The target is the ribonuclease VapC from the Patescibacteria group: MKSYLIETSVIIDYLKGKEQAKILVDSLKGHLTSSYFCLAELYEGIRRVKEHKTHEQAALMYFHSLRIVYGLDMQIAKKFGELRARLKKHGAVIEDIDLFLAATCLVYDLTLVTFNKRHFSHVEELEIL

We start from a minibinder of 63 residues: QIKRYRLEGASPAARHTFRRVQRDYFERGGPENERLLLRAIALARELGWPVPAAPDEEDDDDW

Here is the predicted structure of the unmutated complex.
């Protein structure tokens, strides 16, 4: 059964009730996962809105619905370093959080689900949905 | 076997997520889907949302 890492851009729209994100997430046949890096990005946004308690509670329900929420571990750290070194050698730029998500997906054989596919284009072995 | 529940008092997104987890349990079953549903019920109670039993009928998808 396939496993998916749901990235911050999709989660934000899902929690806002956007139809595209709802359809996308509901259509996934497999195990849904995410990352604490994505939750960290969500908390930054939550602290900026007036109704932050409601948004936090929705985010918590969503994250508790996921099979696994990945953190940082030894294998992810090693993969991150390998990817960064390769990308720098070819002059490719990618933000740290995006590269951690890519590394997580490669280590744990996950399909990345994102609305920002071009952010990850330099990691060619990454399966993106 | 877990009964069907409704999540009340929560945001539309939270209710939608709960319905998806519950649907997965009733349609596919298995220990992982059961664990996720039990966890969703426990979280809803911790957050103070009512979790009454739902009528014996199809899922209510409008929210």
């Amino acid at each position: 059964m396939k496993s998916y890492l749901i990235e911050t851009s999709v989660i934000i729209d899902y929690l806002k009730g956007k139809e595209q994100a709802k359809i996308l997430v509901d259509s996934l046949k497999g195990h849904l996962t995410s990352s604490y890096f994505c939750l960290a990005e969500l908390y930054e946004g939550i602290r900026r809105v007036k109704e932050h308690k409601t948004h936090e509670q929705a985010a918590l329900m969503y994250f508790h619905s996921l099979r696994i929420v990945y953190g940082l571990d030894m294998q992810i750290a090693k993969k991150f370093g390998e990817l960064r070194a390769r990308l720098k050698k070819h002059g490719a730029v990618i933000e740290d959080i995006d590269l951690f998500l890519a590394a997580t997906c490669l280590v744990y054989d996950l399909t990345l689900v994102t609305f920002n596919k071009r952010h990850f284009s330099h990691v060619e072995e990454l399966e993106i949905l | 076997q877990i009964k069907r529940y409704r999540l009340e008092g929560a945001s539309p997104a939270a209710r939608h997520t709960f319905r998806r987890v519950q649907r997965d349990y009733f349609e596919r079953g298995g220990p992982e889907n059961e664990r996720l549903l039990l966890r969703a019920i426990a979280l809803a109670r911790e957050l103070g949302w009512p979790v009454p039993a739902a009528p014996d009928e199809e899922d209510d998808d409008d929210w």

Let's look at the site first. The binder's first helix lay against target Tyr14, Leu15, Lys22 and Asp26, and reached Met61, Tyr62 and Ser65. Its second helix followed the target from Gln57 past His64 to Arg67. All the structures and binding changes here were predicted, and none was measured. Each variant was built on and compared with the best design so far, which I'll call the parent.

## Variant 1

R20M/V21E/R35G changed three binder residues. Arg20 had hydrogen-bonded to target Ser65, Val21 had rested against that serine, and Arg35 had bonded to the backbone of target Arg67. The calculation strongly disfavored the combination. It produced no reliable pose, so we cannot assign blame.

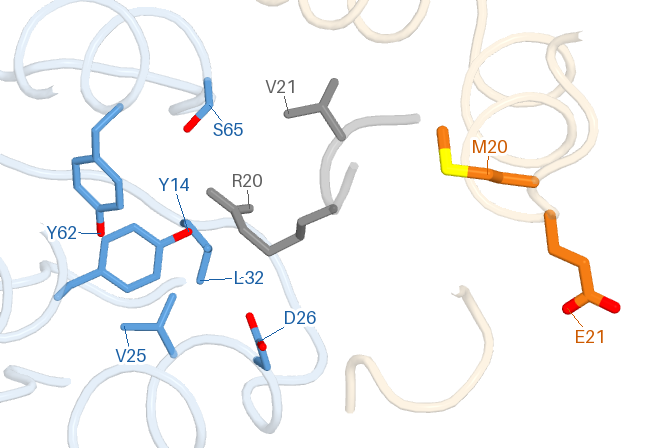
R20M/V21E overlaid on the parent's pose near target Asp26 and Ser65, with old side chains gray, new ones orange and target residues blue. Dashes in these pictures mark polar contacts in a single prediction; the description keeps to bonds found in a majority of the models.

## Variant 2

Next came A13S/L36K/R39H. Ala13 had touched target Leu15, Leu36 had grazed target residues 64 to 67, and Arg39 had hydrogen-bonded to the backbone of target His64 and Leu66. The modelled interaction got much weaker. Ser13 gained a backbone bond to target Leu15, but His39 made no stable contact and binder Arg35 lost its bond. Losing those second-helix anchors probably outweighed the gain.

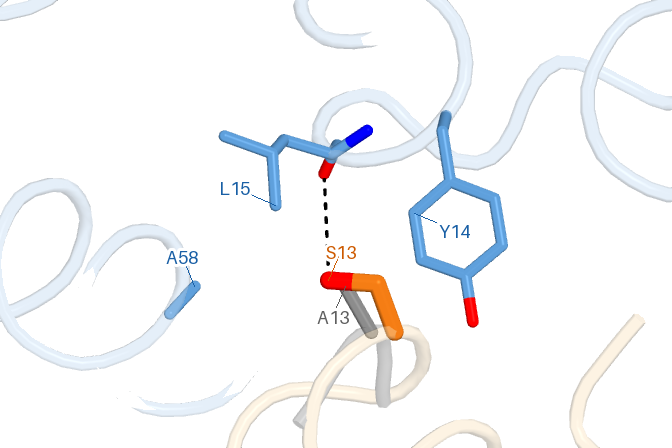
A13S beside target Tyr14 and Leu15.

## Variant 3

T17W replaced a threonine that hydrogen-bonded to target Tyr14 and nestled against Met61 and Tyr62. This was predicted to diminish binding sharply. No dependable pose emerged, perhaps because tryptophan is too bulky for that space.

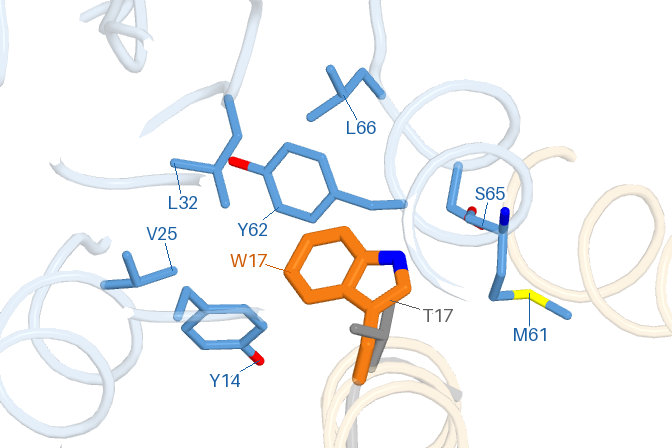
T17W among target Tyr14, Met61 and Tyr62.

## Variant 4

D24R changed a first-helix aspartate with no lasting target contact. The calculation favored it, and it became the parent. Arg24 hydrogen-bonded to the backbone of target Leu28 and Gly30 and leaned on Leu32, while binder Arg28 gained a backbone bond to target Lys29. Arginine's reach and hydrogen-bond donors likely suit this loop's carbonyls.

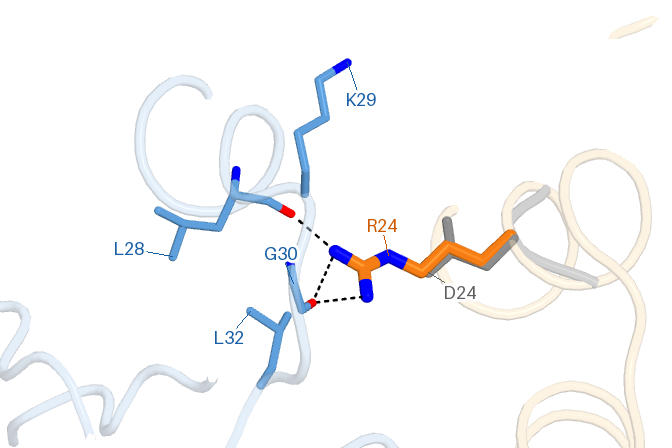
D24R beside target Leu28, Gly30 and Leu32.

## Variant 5

With H16E, we turn to a histidine that touched target Tyr14 and Lys22 and hydrogen-bonded to Asp26. The variant was inferior by the score. Glutamate kept the packing but put negative charge near target Asp26, which suggests repulsion. Binder Thr17 also lost its bond to target Tyr14.

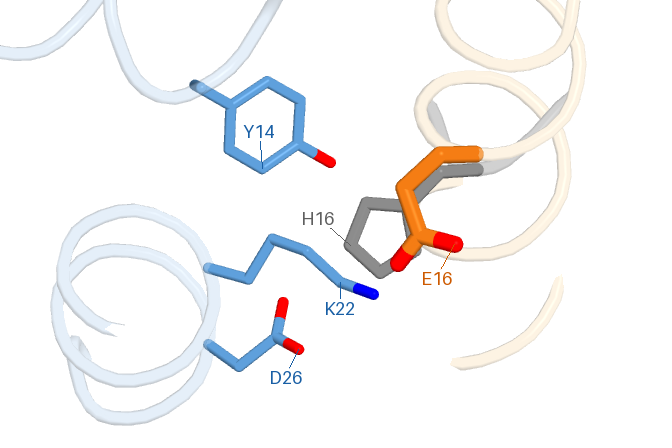
H16E with target Tyr14, Lys22 and Asp26.

## Variant 6

R24D/R28Q/L47N replaced both arginines holding the target loop, plus a leucine against target Gln57. Predicted binding fell steeply. Asn47 hydrogen-bonded to that glutamine, but Asp24 and Gln28 let go of the loop, a likely source of the loss.

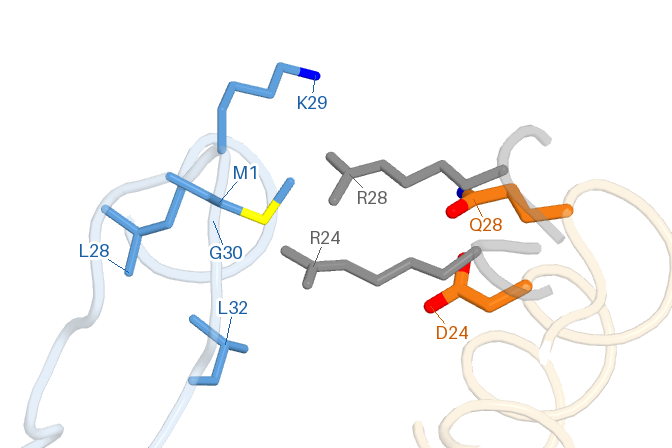
R24D/R28Q near target Leu28, Lys29 and Gly30.

## Variant 7

R24M changed only the arginine bonded to target Leu28 and Gly30. The modelled interaction weakened. Methionine found no stable contact, so length without hydrogen-bond donors seems insufficient.

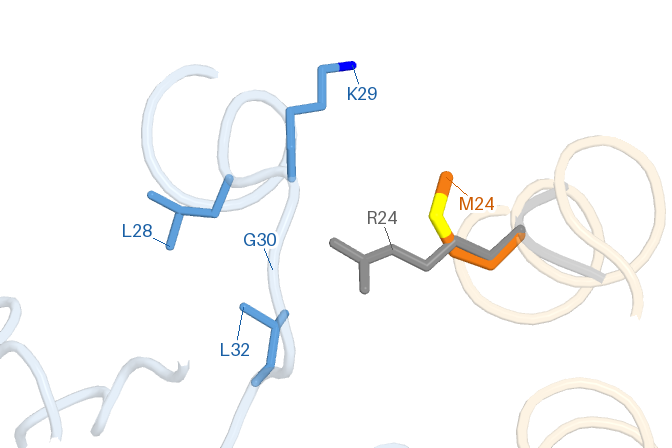
R24M near target Leu28, Gly30 and Leu32.

## Variant 8

Now consider R20I. In this parent, Arg20 hydrogen-bonded to target Tyr14 and Ser65, lay against Val25 and formed a salt bridge with Asp26. The mutation was heavily disfavored by the calculation. The binder could not be placed reliably, plausibly because isoleucine can supply none of those polar links.

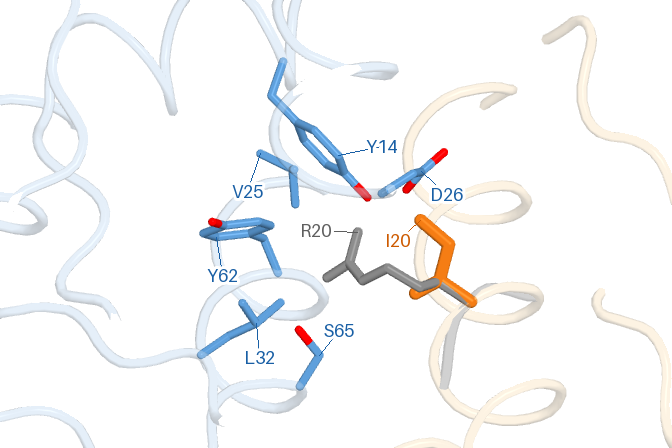
R20I overlaid on the parent's pose, with target Tyr14, Asp26 and Ser65.

## Variant 9

A14F/R39T/A40Y replaced Ala14, which touched target Met61, Ala40, which only brushed it, and Arg39, with its bonds to the target backbone. By the score, it was far inferior. Without a trustworthy pose, crowding by the rings and loss of the arginine remain guesses.

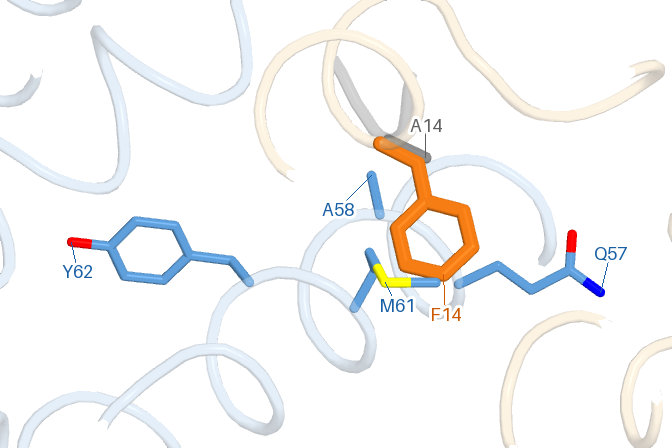
A14F overlaid on the parent's pose, near target Ala58 and Met61.

## Variant 10

A14I/R39V/L43D again changed Ala14 and Arg39, along with Leu43, which sat against target Leu60, Met61 and His64. This set was predicted to diminish binding. Ile14 added contact with target Ala58 and Asp43 hydrogen-bonded to target His64, but Val39 lacked the backbone bonds, and binder His16 and Thr17 lost hydrogen bonds too. Putting a charge on a largely nonpolar patch may have added to the cost.

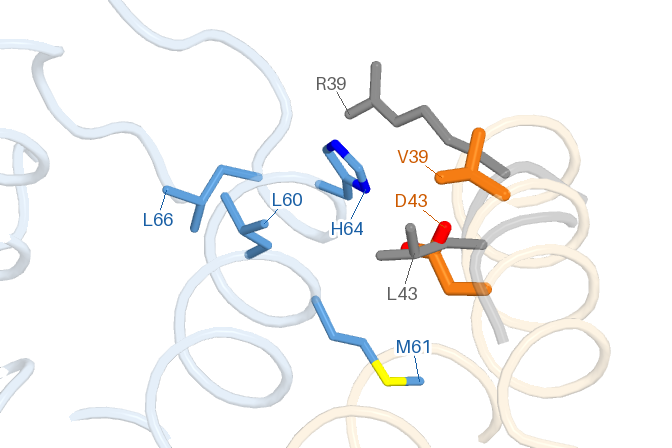
L43D/R39V with target Leu60, Met61, His64 and Leu66.

## Variant 11

R24G removed the side chain that reached target Leu28, Gly30 and Leu32. The calculation disfavored it. Glycine made no lasting contact, and binder Arg28 lost its bond to target Lys29, again pointing to a lost hold on the loop.

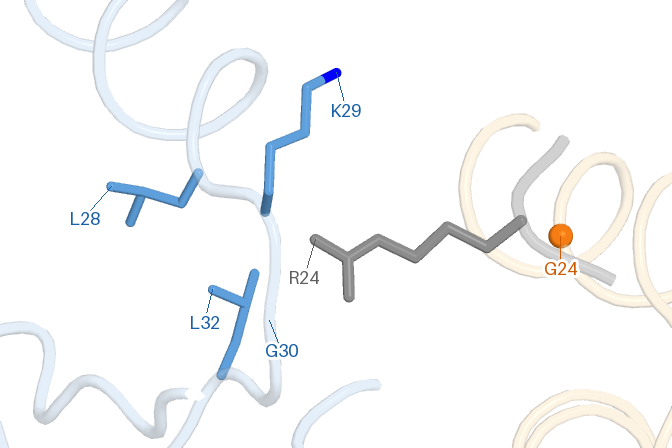
R24G near target Leu28, Lys29 and Gly30.

## Variant 12

A44F enlarged a second-helix alanine that scarcely reached target Met61. The modelled interaction became far weaker. Binder Phe44 and Phe18 now met that methionine, but binder Trp49 lost it, and Leu43 lost target Leu60. The ring may have disrupted the surrounding packing.

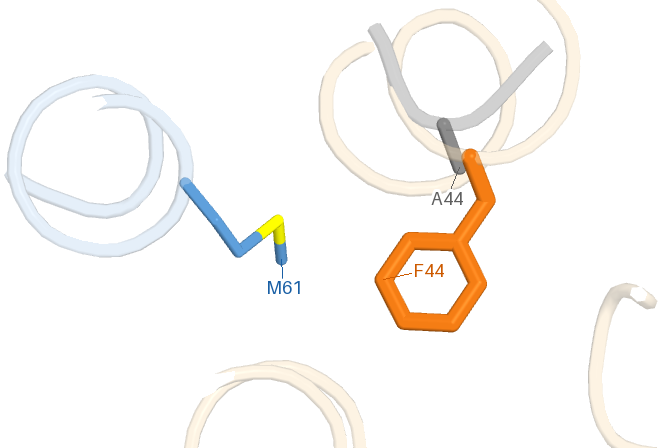
A44F beside target Met61.

## Variant 13

One turn away, A40W replaced the other alanine that skimmed target Met61. A large drop in binding was predicted. Trp40 bonded to the backbone of target Met61 and touched His64 and Ser65. However, binder Ala14 and Thr17 lost the methionine, and Arg39 lost its bond to target His64. The tryptophan seems to have acted as a wedge.

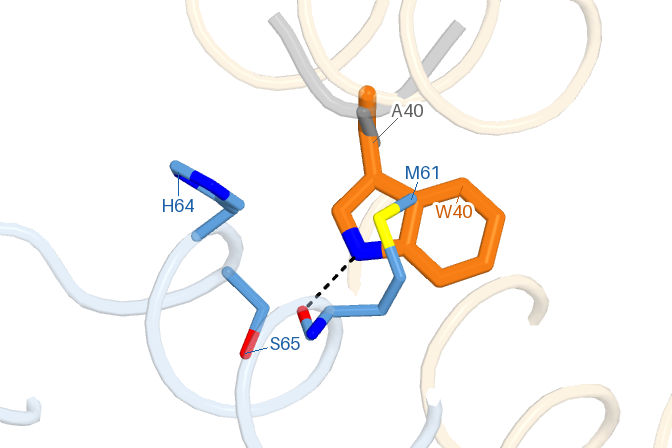
A40W with target Met61, His64 and Ser65.

## Variant 14

A14M lengthened the first-helix alanine resting on target Met61. It was predicted to boost binding and was carried forward with D24R. Met14 touched target Gln57 as well as Met61, binder Ala40 closed on that methionine, and Trp49 traded its packing for a hydrogen bond to the glutamine. A flexible nonpolar chain probably fills this space comfortably.

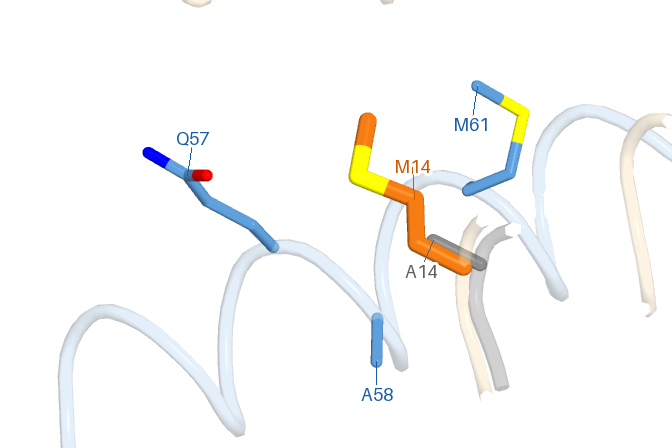
A14M with target Gln57, Ala58 and Met61.

## Variant 15

Then came R28E/L37Y/W49F. Arg28 had bonded to the backbone of target Lys29, Leu37 had no regular target contact, and Trp49 had bonded to target Gln57. The variant was superior by the score, so all three mutations joined the parent. Phe49 lay against the glutamine, while Glu28 and Tyr37 made no stable target contact. Met14 gained target Ala58 and Leu36 gained target Ser65, though Thr17 lost its hydrogen bond. Closer packing may explain the result, but no single mutation can take the credit.

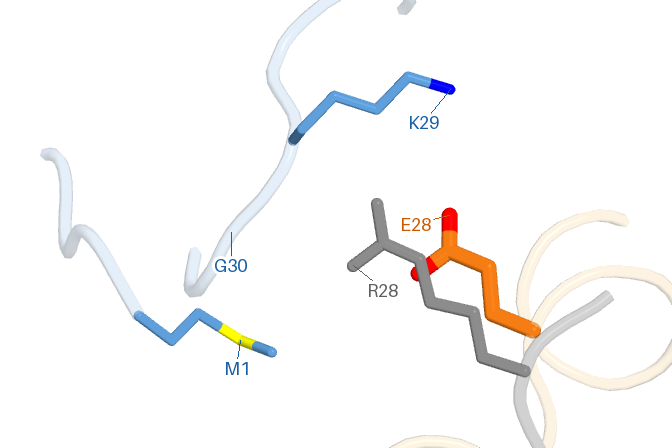
R28E near target Met1, Lys29 and Gly30.

## Variant 16

E32R reversed the charge of a glutamate lying against target Arg67. The modelled interaction got weaker. The contact persisted, but now between two positive side chains that presumably repelled each other.

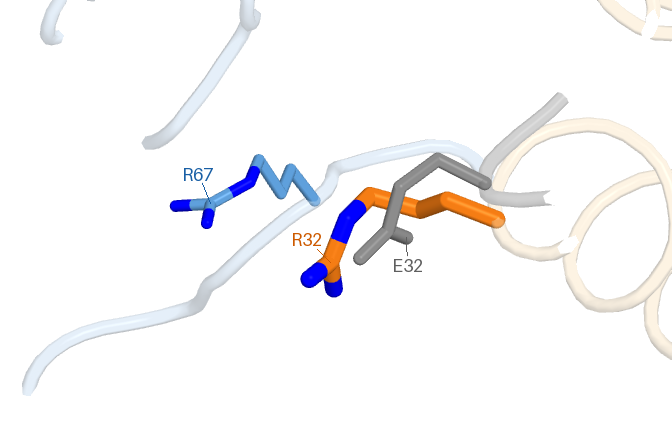
E32R beside target Arg67.

## Variant 17

L36V shortened the leucine touching target Ser65. This was disfavored by the calculation. Valine still touched the serine, so the contacts don't explain the difference.

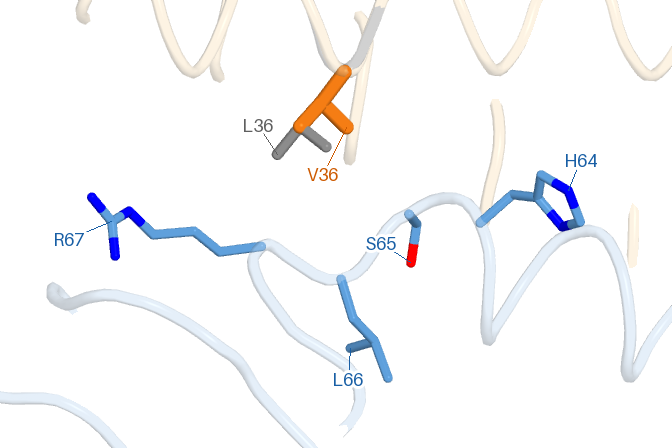
L36V near target His64, Ser65 and Arg67.

## Variant 18

M14D replaced the methionine spanning target Gln57, Ala58 and Met61. Predicted binding diminished greatly. Asp14 hydrogen-bonded to the glutamine but lost the alanine, and binder Arg20 lost its salt bridge to target Asp26. A short, charged side chain likely suits this patch poorly.

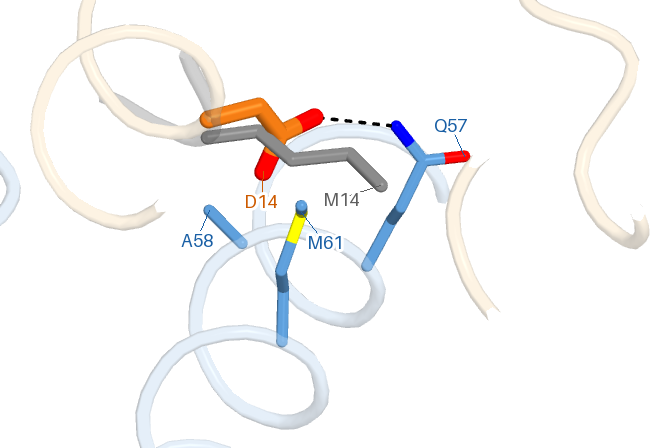
M14D with target Gln57, Ala58 and Met61.

## What the target wants

The best design was variant 15, carrying A14M/D24R/R28E/L37Y/W49F. It was far superior to the start by the score, and its interface was predicted with confidence.

Here is its sequence: QIKRYRLEGASPAMRHTFRRVQRRYFEEGGPENERLYLRAIALARELGFPVPAAPDEEDDDDW

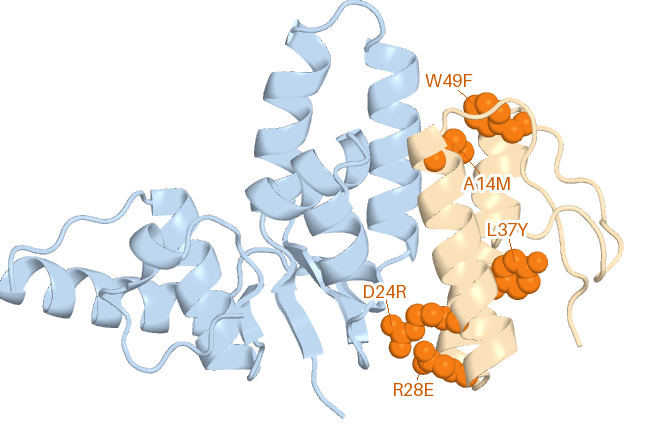
The final complex, with the target pale blue, the binder pale orange and side chains that differ from the start as orange spheres.

So what do the predictions favor? On the binder's first helix, they favor arginine at 20 to link target Tyr14, Asp26 and Ser65, and arginine at 24 to reach the target backbone around Gly30. They prefer flexible, nonpolar methionine at 14 and compact threonine at 17.

On the second helix, leucine is preferred to valine at 36. Arg39 on the backbone of target His64 and Leu66 and Leu43 against target Leu60 and Met61 also look worth keeping, as do Leu47 and the loop's Phe49 against target Gln57. Those four positions, though, were only changed in combinations.

Finally, the predictions argue against like charges, such as glutamate at 16 facing target Asp26 or arginine at 32 facing target Arg67. They also disfavor aspartate at 14 and large rings at 17, 40 or 44, where there appears to be little room to spare around target Met61.